# Changing an antibody Fv at its interface with flavin reductase

A tyrosine projects from a helix of flavin reductase from Actinoplanes, offering a binder both an aromatic ring and a hydroxyl group. Around it, the target presents a mixture of hydrophobic and charged side chains.

Target sequence: MTSHEPLWPQGLCAGCGLLWPCEPVVAQLVDEHGLGLPLSAALWKLFDQAAHAVPTAPVLALYEQCIRQPLALAEKLNRGDRR

Starting Fv: VH: DVQLQESGPSLVKPSQTLSLTCSVTGDSITNDTWSWIRKFPGNRLEYMGYVLANGIIGYNPSLKSRISITRDTSKNQYYLDLNSVTTEDTATYYCANLELDYWGQGTLVTVSA VL: DIVLTQSPATLSVTPGNSVSLSCRASQSVKSILHWYQQKSHESPRLLIKYASTLESGIPSRFSGSGSGTDFTLSINSVETEDFGMYFCQQRNSDYGTFGGGTKLEIK

Structure prediction before any mutation:
């Protein structure tokens, strides 16, 4: 049983060791929300979680990690190798 | 689709404030992150600052005492103010989203007495 | 204060040959590293985002690799339309920074 929860302050996934939110987390969010504004809203909740966990992290870096990179990954997954 | 257009003066005198407007059409500015970039003579690019979709603002530290970025969501515009300009601020100024896949066409601002 | 060093500053290549452009960061930028092309008299164009993700509409002869501090943009079989300036940019800090650029020119 694999949990894809973040480990702070590094921001790595406890289950797979990749940068969180990892591909499985993003894929699940895409399945639940699709690619539009609902996905973005879900990612902003993750951003808020990360910002509270690591208040000293650069805001732009968290935005890239929690919002923009996952959106780019979601677009790639939807075009090709979904899941 | 999304289009960005810079507007403002092309000539500013030293010690004045450079004020530029970016008008965004095709999407709400609350849906993306928006930035200002400038290109100096000699092709060096400088990232000046940004406003995130949630309204959080960040500035290049080298400009922090002189720069202000604001937005008006009702007009779908965001703004650059750069105070106390010198001739070293002569550059082409671009508005763009954060990922830089949408750019304005750029506006040359010359700082000269 | 992340410095990006691009090398070489100028790269001369005969069309049809393949090239690699280097971008090195002074500290880890994870995978938050992007590549842009700027031709004369044009705005920059995004090529690669997040080190290796090809932007929609960009030819597949472009690819990116790397993570952490060492990144490479590769162009397989350079075409005449590819000549121009190439910049890397990181956004794993409080603001983004650009490299100084690599000029790709005809040999």
């Amino acid at each position: 049983m694999t949990s894809h929860e973040p480990l702070w302050p590094q921001g790595l996934c406890a289950g797979c060791g990749l940068l969180w939110p990892c591909e499985p987390v993003v894929a699940q969010l895409v399945d639940e929300h699709g690619l539009g504004l609902p996905l973005s809203a879900a990612l902003w909740k993750l951003f808020d979680q990360a910002a509270h966990a690591v208040p000293t992290a650069p805001v732009l870096a968290l935005y890239e990690q929690c919002i923009r990179q996952p959106l780019a990954l979601a677009e790639k997954l939807n075009r090709g190798d979904r899941r | 689709d999304v289009q960005l257009q810079e507007s403002g003066p092309s000539l500013v005198k030293p010690s004045q404030t450079l004020s530029l407007t970016c008008s965004v059409t095709g999407d709400s500015i609350t849906n993306d992150t928006w930035s200002w970039i400038r290109k100096f003579p000699g092709n060096r690019l400088e990232y000046m600052g940004y406003v995130l979709a949630n309204g959080i603002i960040g500035y290049n530290p080298s400009l922090k005492s002189r720069i202000s970025i604001t937005r008006d969501t009702s007009k779908n515009q965001y703004y650059l103010d750069l105070n106390s300009v010198t001739t070293e601020d002569t550059a082409t100024y671009y508005c763009a989203n954060l990922e830089l896949d949408y750019w304005g066409q750029g506006t040359l601002v010359t700082v000269s007495a | 204060d992340i410095v990006l060093t691009q090398s070489p500053a100028t790269l001369s290549v005969t069309p049809g040959n393949s090239v690699s452009l280097s971008c090195r960061a002074s500290q880890s930028v994870k995978s938050i590293l992007h590549w842009y092309q700027q031709k004369s008299h044009e705005s920059p164009r995004l090529l690669i985002k997040y080190a290796s993700t090809l932007e929609s509409g960009i030819p597949s002869r472009f690819s990116g690799s790397g993570s952490g501090t060492d990144f490479t943009l590769s162009i397989n079989s350079v075409e005449t339309e590819d000549f121009g300036m190439y910049f890397c940019q990181q956004r794993n800090s409080d603001y983004g920074t650009f490299g100084g650029g690599t000029k790709l020119e005809i040999k």

Every complex described here is a computed model, and every binding outcome is a prediction rather than a measurement. Numbering is sequential along each chain. Binder residues carry the label VH or VL, and unlabelled residues belong to the target. Each design is compared with the parent sequence, meaning the best one so far.

## Design 1: VH N31->D, VL N92->Y, VL Y95->I

Where these three changes are made, predicted affinity falls steeply. In the parent sequence, VL N92 and VL Y95 of CDR-L3 only graze A61 and L60 respectively, and VH N31 has no lasting contact. The variant cannot be placed reliably on the target, a result these marginal contacts do not explain.

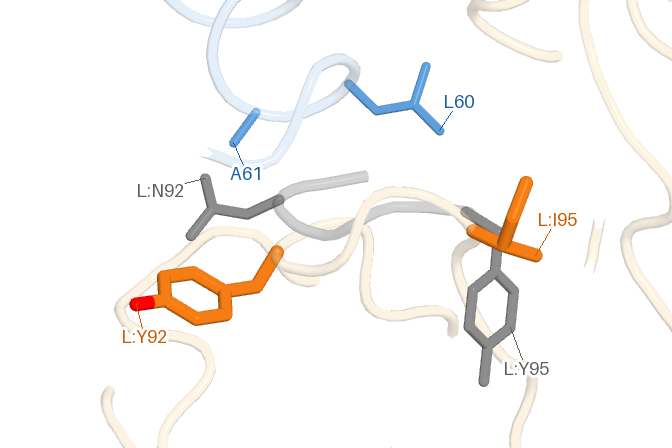
VL N92->Y and VL Y95->I beside L60 and A61, with old side chains gray, new ones orange and target residues blue. The close-ups each come from a single predicted structure, whose polar contacts are dashed; the text counts only contacts that most of the models share.

## Design 2: VH T33->S, VL I32->V, VL G96->A

Our model suggests that this combination has little effect on recognition. VH S33 keeps the threonine's hydrogen bond to the helical tyrosine, Y63, while VL V32 still rests against E64 and VL A96 only brushes L60. These conservative changes seem to preserve the local chemistry, and the parent sequence stays.

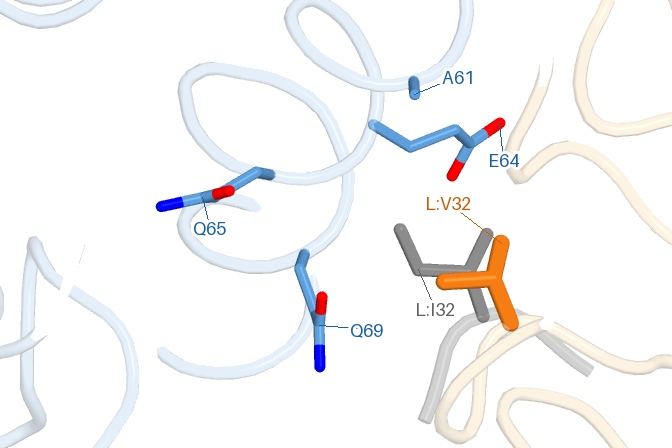
VL I32->V near target A61, E64, Q65 and Q69.

## Design 3: VH L52->A, VL H34->R, VL G96->L

In predicted binding, this variant is severely impaired. Alanine shortens VH L52, which lies against Y63, while the VL changes add bulk near E64 and L60. No dependable complex emerges, and either lost packing or crowding could be responsible.

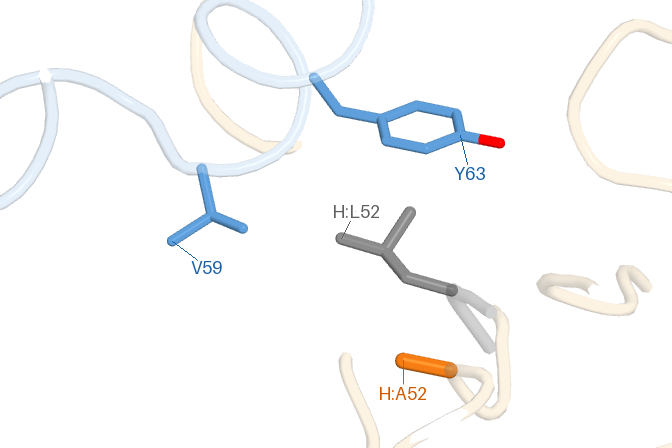
VH L52->A, overlaid on the parent pose, with target V59 and Y63.

## Design 4: VL K30->Y, VL S31->R, VL Y50->L

This trio is worth a look, because it greatly weakens modelled binding. VL Y50 in CDR-L2 hydrogen-bonds to E64 and the Q69 backbone, and VL K30 to Q65, whereas VL S31 merely skims Q69. Leucine cannot replace the tyrosine's hydrogen bonds, which may help explain why the variant finds no convincing pose.

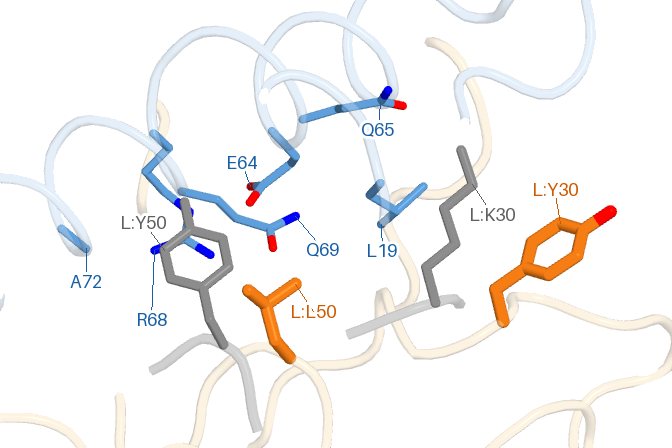
VL Y50->L and VL K30->Y with target L19, E64, Q65, R68, Q69 and A72.

## Design 5: VH L98->Q

Set against the parent sequence, VH L98->Q is predicted to bind far less well. This CDR-H3 leucine nestles against L60 and Y63. Glutamine brings a polar amide to that hydrophobic patch, probably at a cost in desolvation, and the pose becomes uncertain.

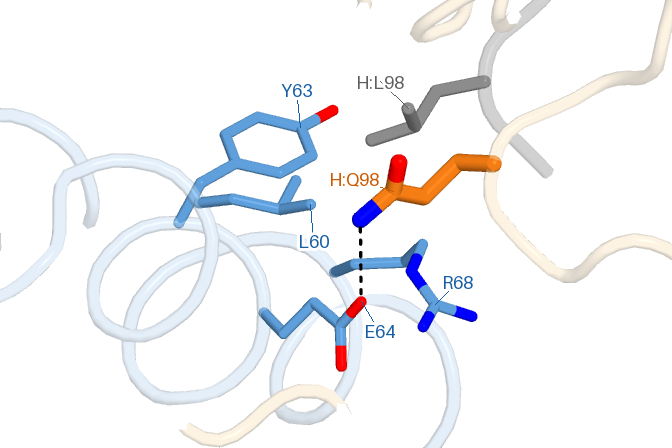
VH L98->Q among target L60, Y63, E64 and R68.

## Design 6: VH L98->F, VL K30->G, VL S93->T

With these changes, computed affinity drops sharply, and no reliable pose remains. Phenylalanine keeps VH 98 hydrophobic but may be too bulky beside L60 and Y63. Glycine also removes the VL K30 side chain that reaches L19 and Q65, so the ring cannot be singled out.

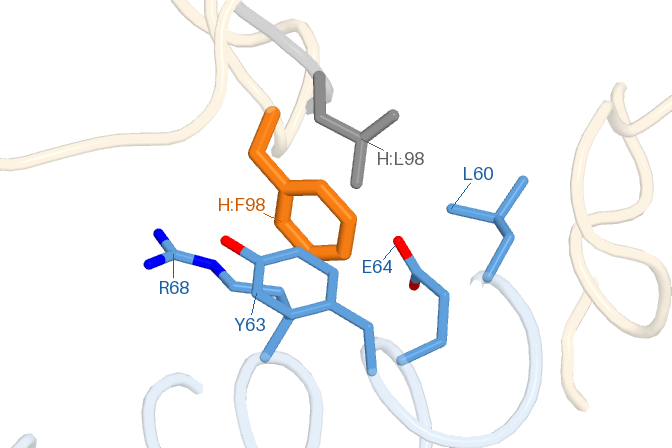
VH L98->F, overlaid on the parent pose, with target L60, Y63, E64 and R68.

## Design 7: VH E99->M

The model suggests that VH E99->M strongly hinders recognition. In the parent sequence, this CDR-H3 glutamate forms a salt bridge with R68. Methionine has the reach but no carboxylate, and its complex is poorly defined, suggesting that this spot needs an acidic or hydrogen-bonding partner.

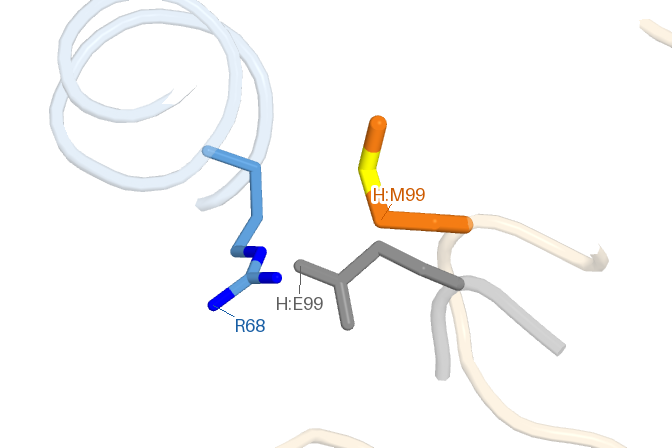
VH E99->M beside target R68.

## Design 8: VH D32->I, VL K30->D, VL R91->F

As for binding, this variant is predicted to be impaired. VL R91 loses the charge that pairs with E64, the charge at VL 30 is reversed, and VH D32 has no steady contact to lose. Phenylalanine may suit E64 poorly, but there is no trustworthy pose to check.

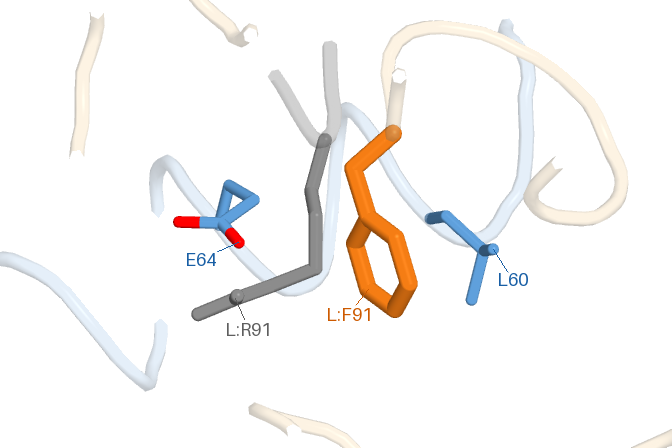
VL R91->F beside target L60 and E64.

## Design 9: VH L100->G, VL R91->S, VL G96->A

This combination merits attention, because it improves predicted binding. VL S91 still lies against L60 and E64, with a hydrogen bond to E64 replacing the salt bridge. VH 100 has no steady contact before or after, and VL 96 stays at the fringe of L60.

Elsewhere, R68 gives up its salt bridge with VH E99 and gains hydrogen bonds to that residue's backbone and to VL H34, while VH L52 reaches W44. Removing two large side chains may let the loops settle differently, although no change is isolated. All three enter the parent sequence.

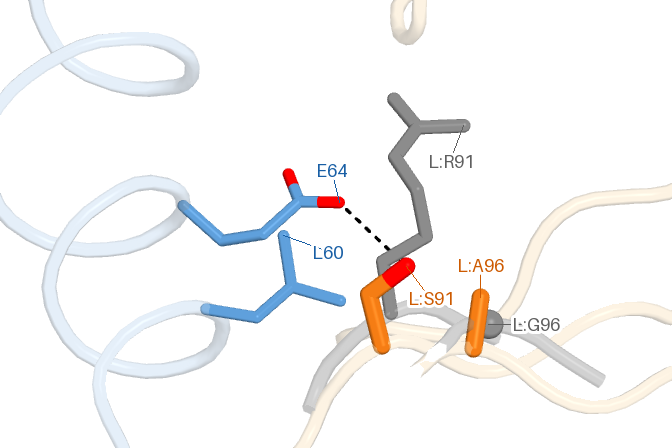
VL R91->S and VL G96->A beside target L60 and E64.

## Design 10: VH N31->I

Compared with the new parent sequence, VH N31->I is about equal in predicted binding. Both side chains touch L37 from CDR-H1, so extra hydrophobicity apparently adds little here. The asparagine stays.

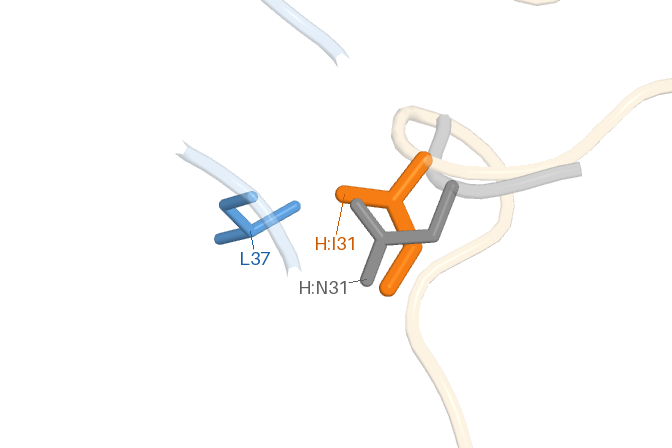
VH N31->I beside target L37.

## Design 11: VH A53->M, VL A96->G

Where this pair is introduced, modelled affinity falls a long way. VH M53 meets W44 as alanine does, and the restored VL G96 remains barely within reach of L60. VH I56 leaves V59 while VL Y50 gains packing against E64. These shifts neither explain so large a loss nor show which change causes it.

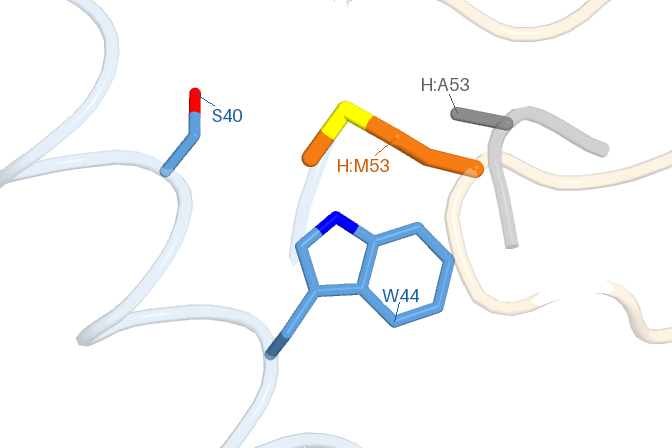
VH A53->M near target S40 and W44.

## Design 12: VH E99->R, VL Y50->I

Our model suggests that these two changes severely hinder recognition, leaving no credible pose. VH E99 hydrogen-bonds to Y63 and lies against R68, which would probably repel an arginine. Isoleucine, meanwhile, cannot reproduce the hydrogen bonds from VL Y50 to E64 and the Q69 backbone.

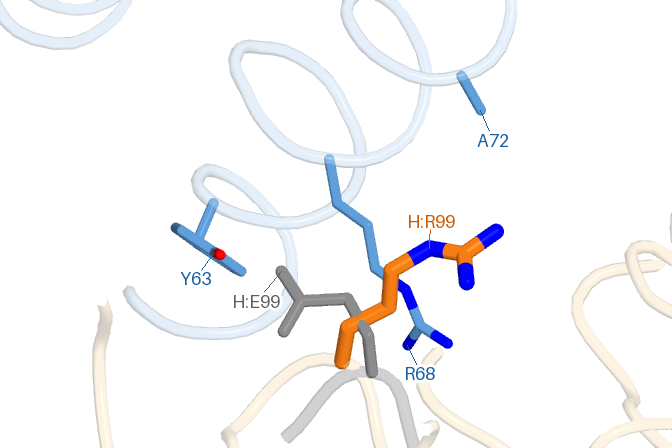
VH E99->R, overlaid on the parent pose, with target Y63, R68 and A72.

## Design 13: VH T33->I

For VH T33->I, predicted binding is much impaired. Isoleucine keeps the packing against Y63 but loses the hydrogen bond. Since this change comes alone, it suggests that Y63 needs a polar partner in CDR-H1.

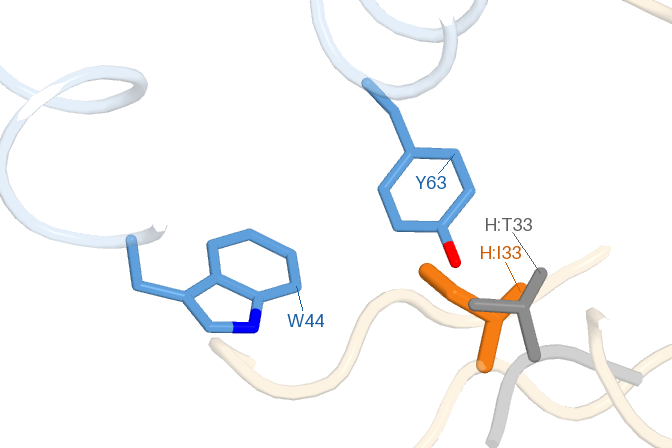
VH T33->I near target W44 and Y63.

## Design 14: VH L98->Y, VL S93->M, VL Y95->I

This set is instructive, because it sharply reduces computed binding. In the parent sequence, VH L98 contacts L60 and Y63, VL S93 bonds backbone to backbone with A61, and VL Y95 grazes L60. The variant has no secure placement. A ring at VH 98 may again be too large, though the VL changes could contribute.

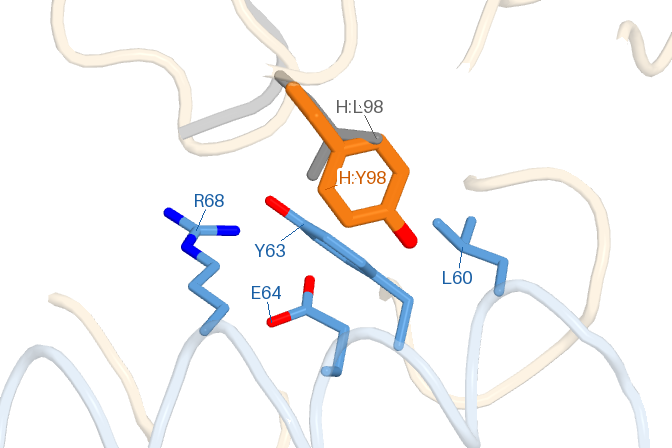
VH L98->Y, overlaid on the parent pose, with target L60, Y63, E64 and R68.

## Design 15: VH T33->D, VL Y50->Q

Set against the parent sequence, this variant is superior in predicted binding. VH D33 keeps both the packing and the hydrogen bond with Y63. VL Q50 gives up the tyrosine's contacts with R68 and Q69 but still hydrogen-bonds to E64, and CDR-L3 gains backbone bonds to L60 and A61. Hydrogen bonding therefore seems to matter more than the ring at VL 50. Both changes are carried forward, with their separate contributions unknown.

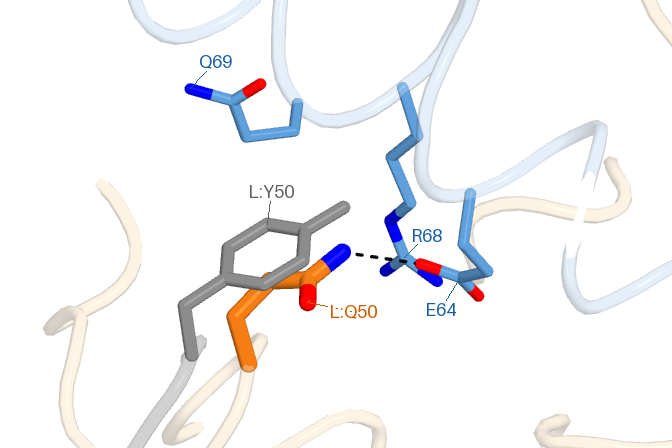
VL Y50->Q near target E64, R68 and Q69.

## Design 16: VH L98->Q

When VH L98->Q is made in this newer parent sequence, expected affinity plunges. Glutamine contacts both L60 and Y63, where leucine now contacts only Y63, but neighbouring VH E99 loses its hydrogen bond to Y63. Contact alone is apparently not enough when a polar group faces a hydrophobic surface.

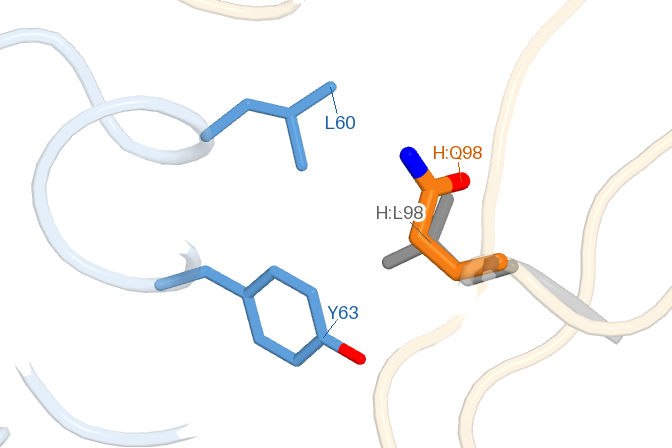
VH L98->Q beside target L60 and Y63.

## Design 17: VH Y50->I, VL I32->L, VL D94->G

The model suggests that this trio greatly hinders recognition. In the parent sequence, VH Y50 covers V59 and L60, VL I32 meets E64, and VL D94 touches P58 and hydrogen-bonds to the V59 backbone. The variant's pose is unresolved, perhaps because smaller side chains weaken the hold around V59.

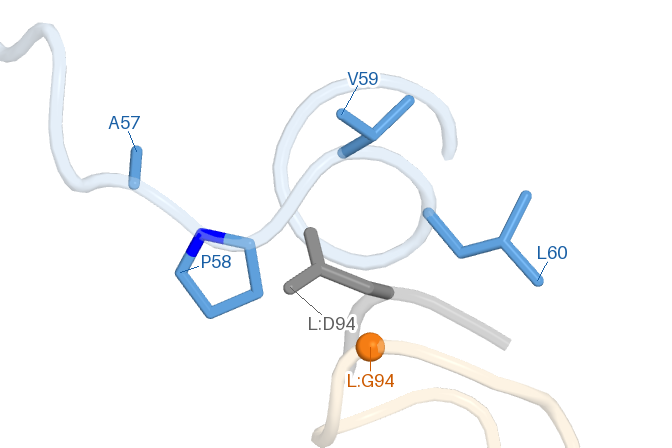
VL D94->G, overlaid on the parent pose, with target A57, P58, V59 and L60.

## Design 18: VH A53->I

VH A53->I deserves a look, because it strengthens predicted binding. Both residues contact W44 from CDR-H2, but branched isoleucine plausibly covers more of the indole ring. Size alone may not suffice, since flexible methionine fares poorly in design 11, albeit alongside another change. Elsewhere, VH E99 gains packing with Y63 and VL Q50 with Q69, while VL S93 loses its backbone bond to A61. The change is kept.

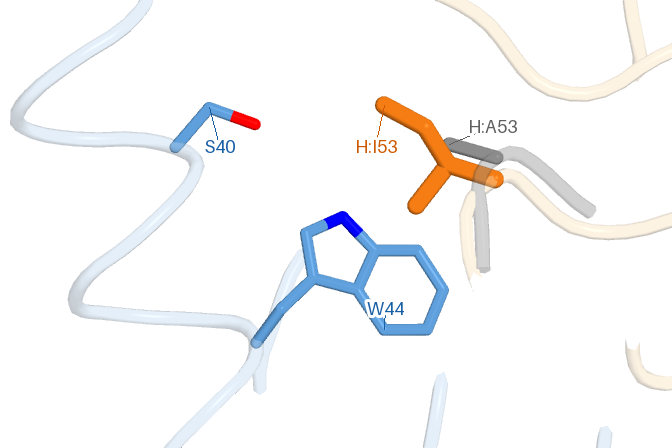
VH A53->I near target S40 and W44.

## What the target wants from a binder

Design 18 is the best overall and is predicted to bind far better than the start, with a confidently modelled interface. It carries VH T33->D, VH A53->I, VH L100->G, VL Y50->Q, VL R91->S and VL G96->A.

Final Fv: VH: DVQLQESGPSLVKPSQTLSLTCSVTGDSITNDDWSWIRKFPGNRLEYMGYVLINGIIGYNPSLKSRISITRDTSKNQYYLDLNSVTTEDTATYYCANLEGDYWGQGTLVTVSA VL: DIVLTQSPATLSVTPGNSVSLSCRASQSVKSILHWYQQKSHESPRLLIKQASTLESGIPSRFSGSGSGTDFTLSINSVETEDFGMYFCQQSNSDYATFGGGTKLEIK

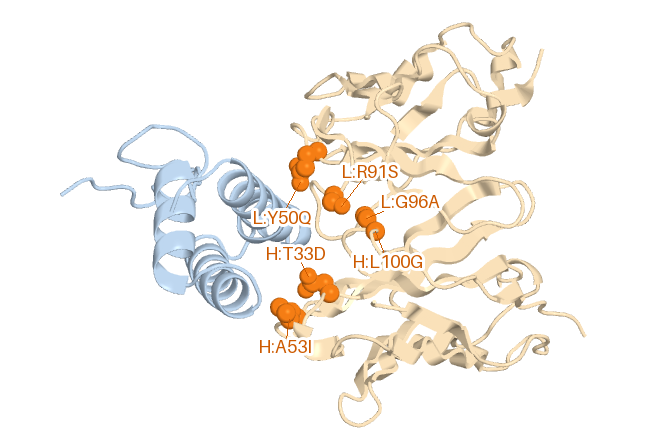
The final complex, with the target pale blue, the binder pale orange and side chains that differ from the start as orange spheres.

The predictions favor well-fitted hydrophobic side chains on the target's nonpolar surface: leucine at VH 98 against L60 and Y63, and isoleucine at VH 53 against W44. They also favor hydrogen-bonding partners for Y63, namely aspartate, threonine or serine at VH 33, and glutamate at VH 99, which also meets R68.

On the less direct evidence of combined changes, they favor polar residues facing E64, such as glutamine at VL 50 and serine at VL 91, and keeping VH Y50, VL H34 and VL D94. They disfavor glutamine at VH 98 and nonpolar replacements at VH 33 or VH 99. Aromatic rings at VH 98, positive charge at VH 99 and aliphatic residues at VL 50 are probably also best avoided.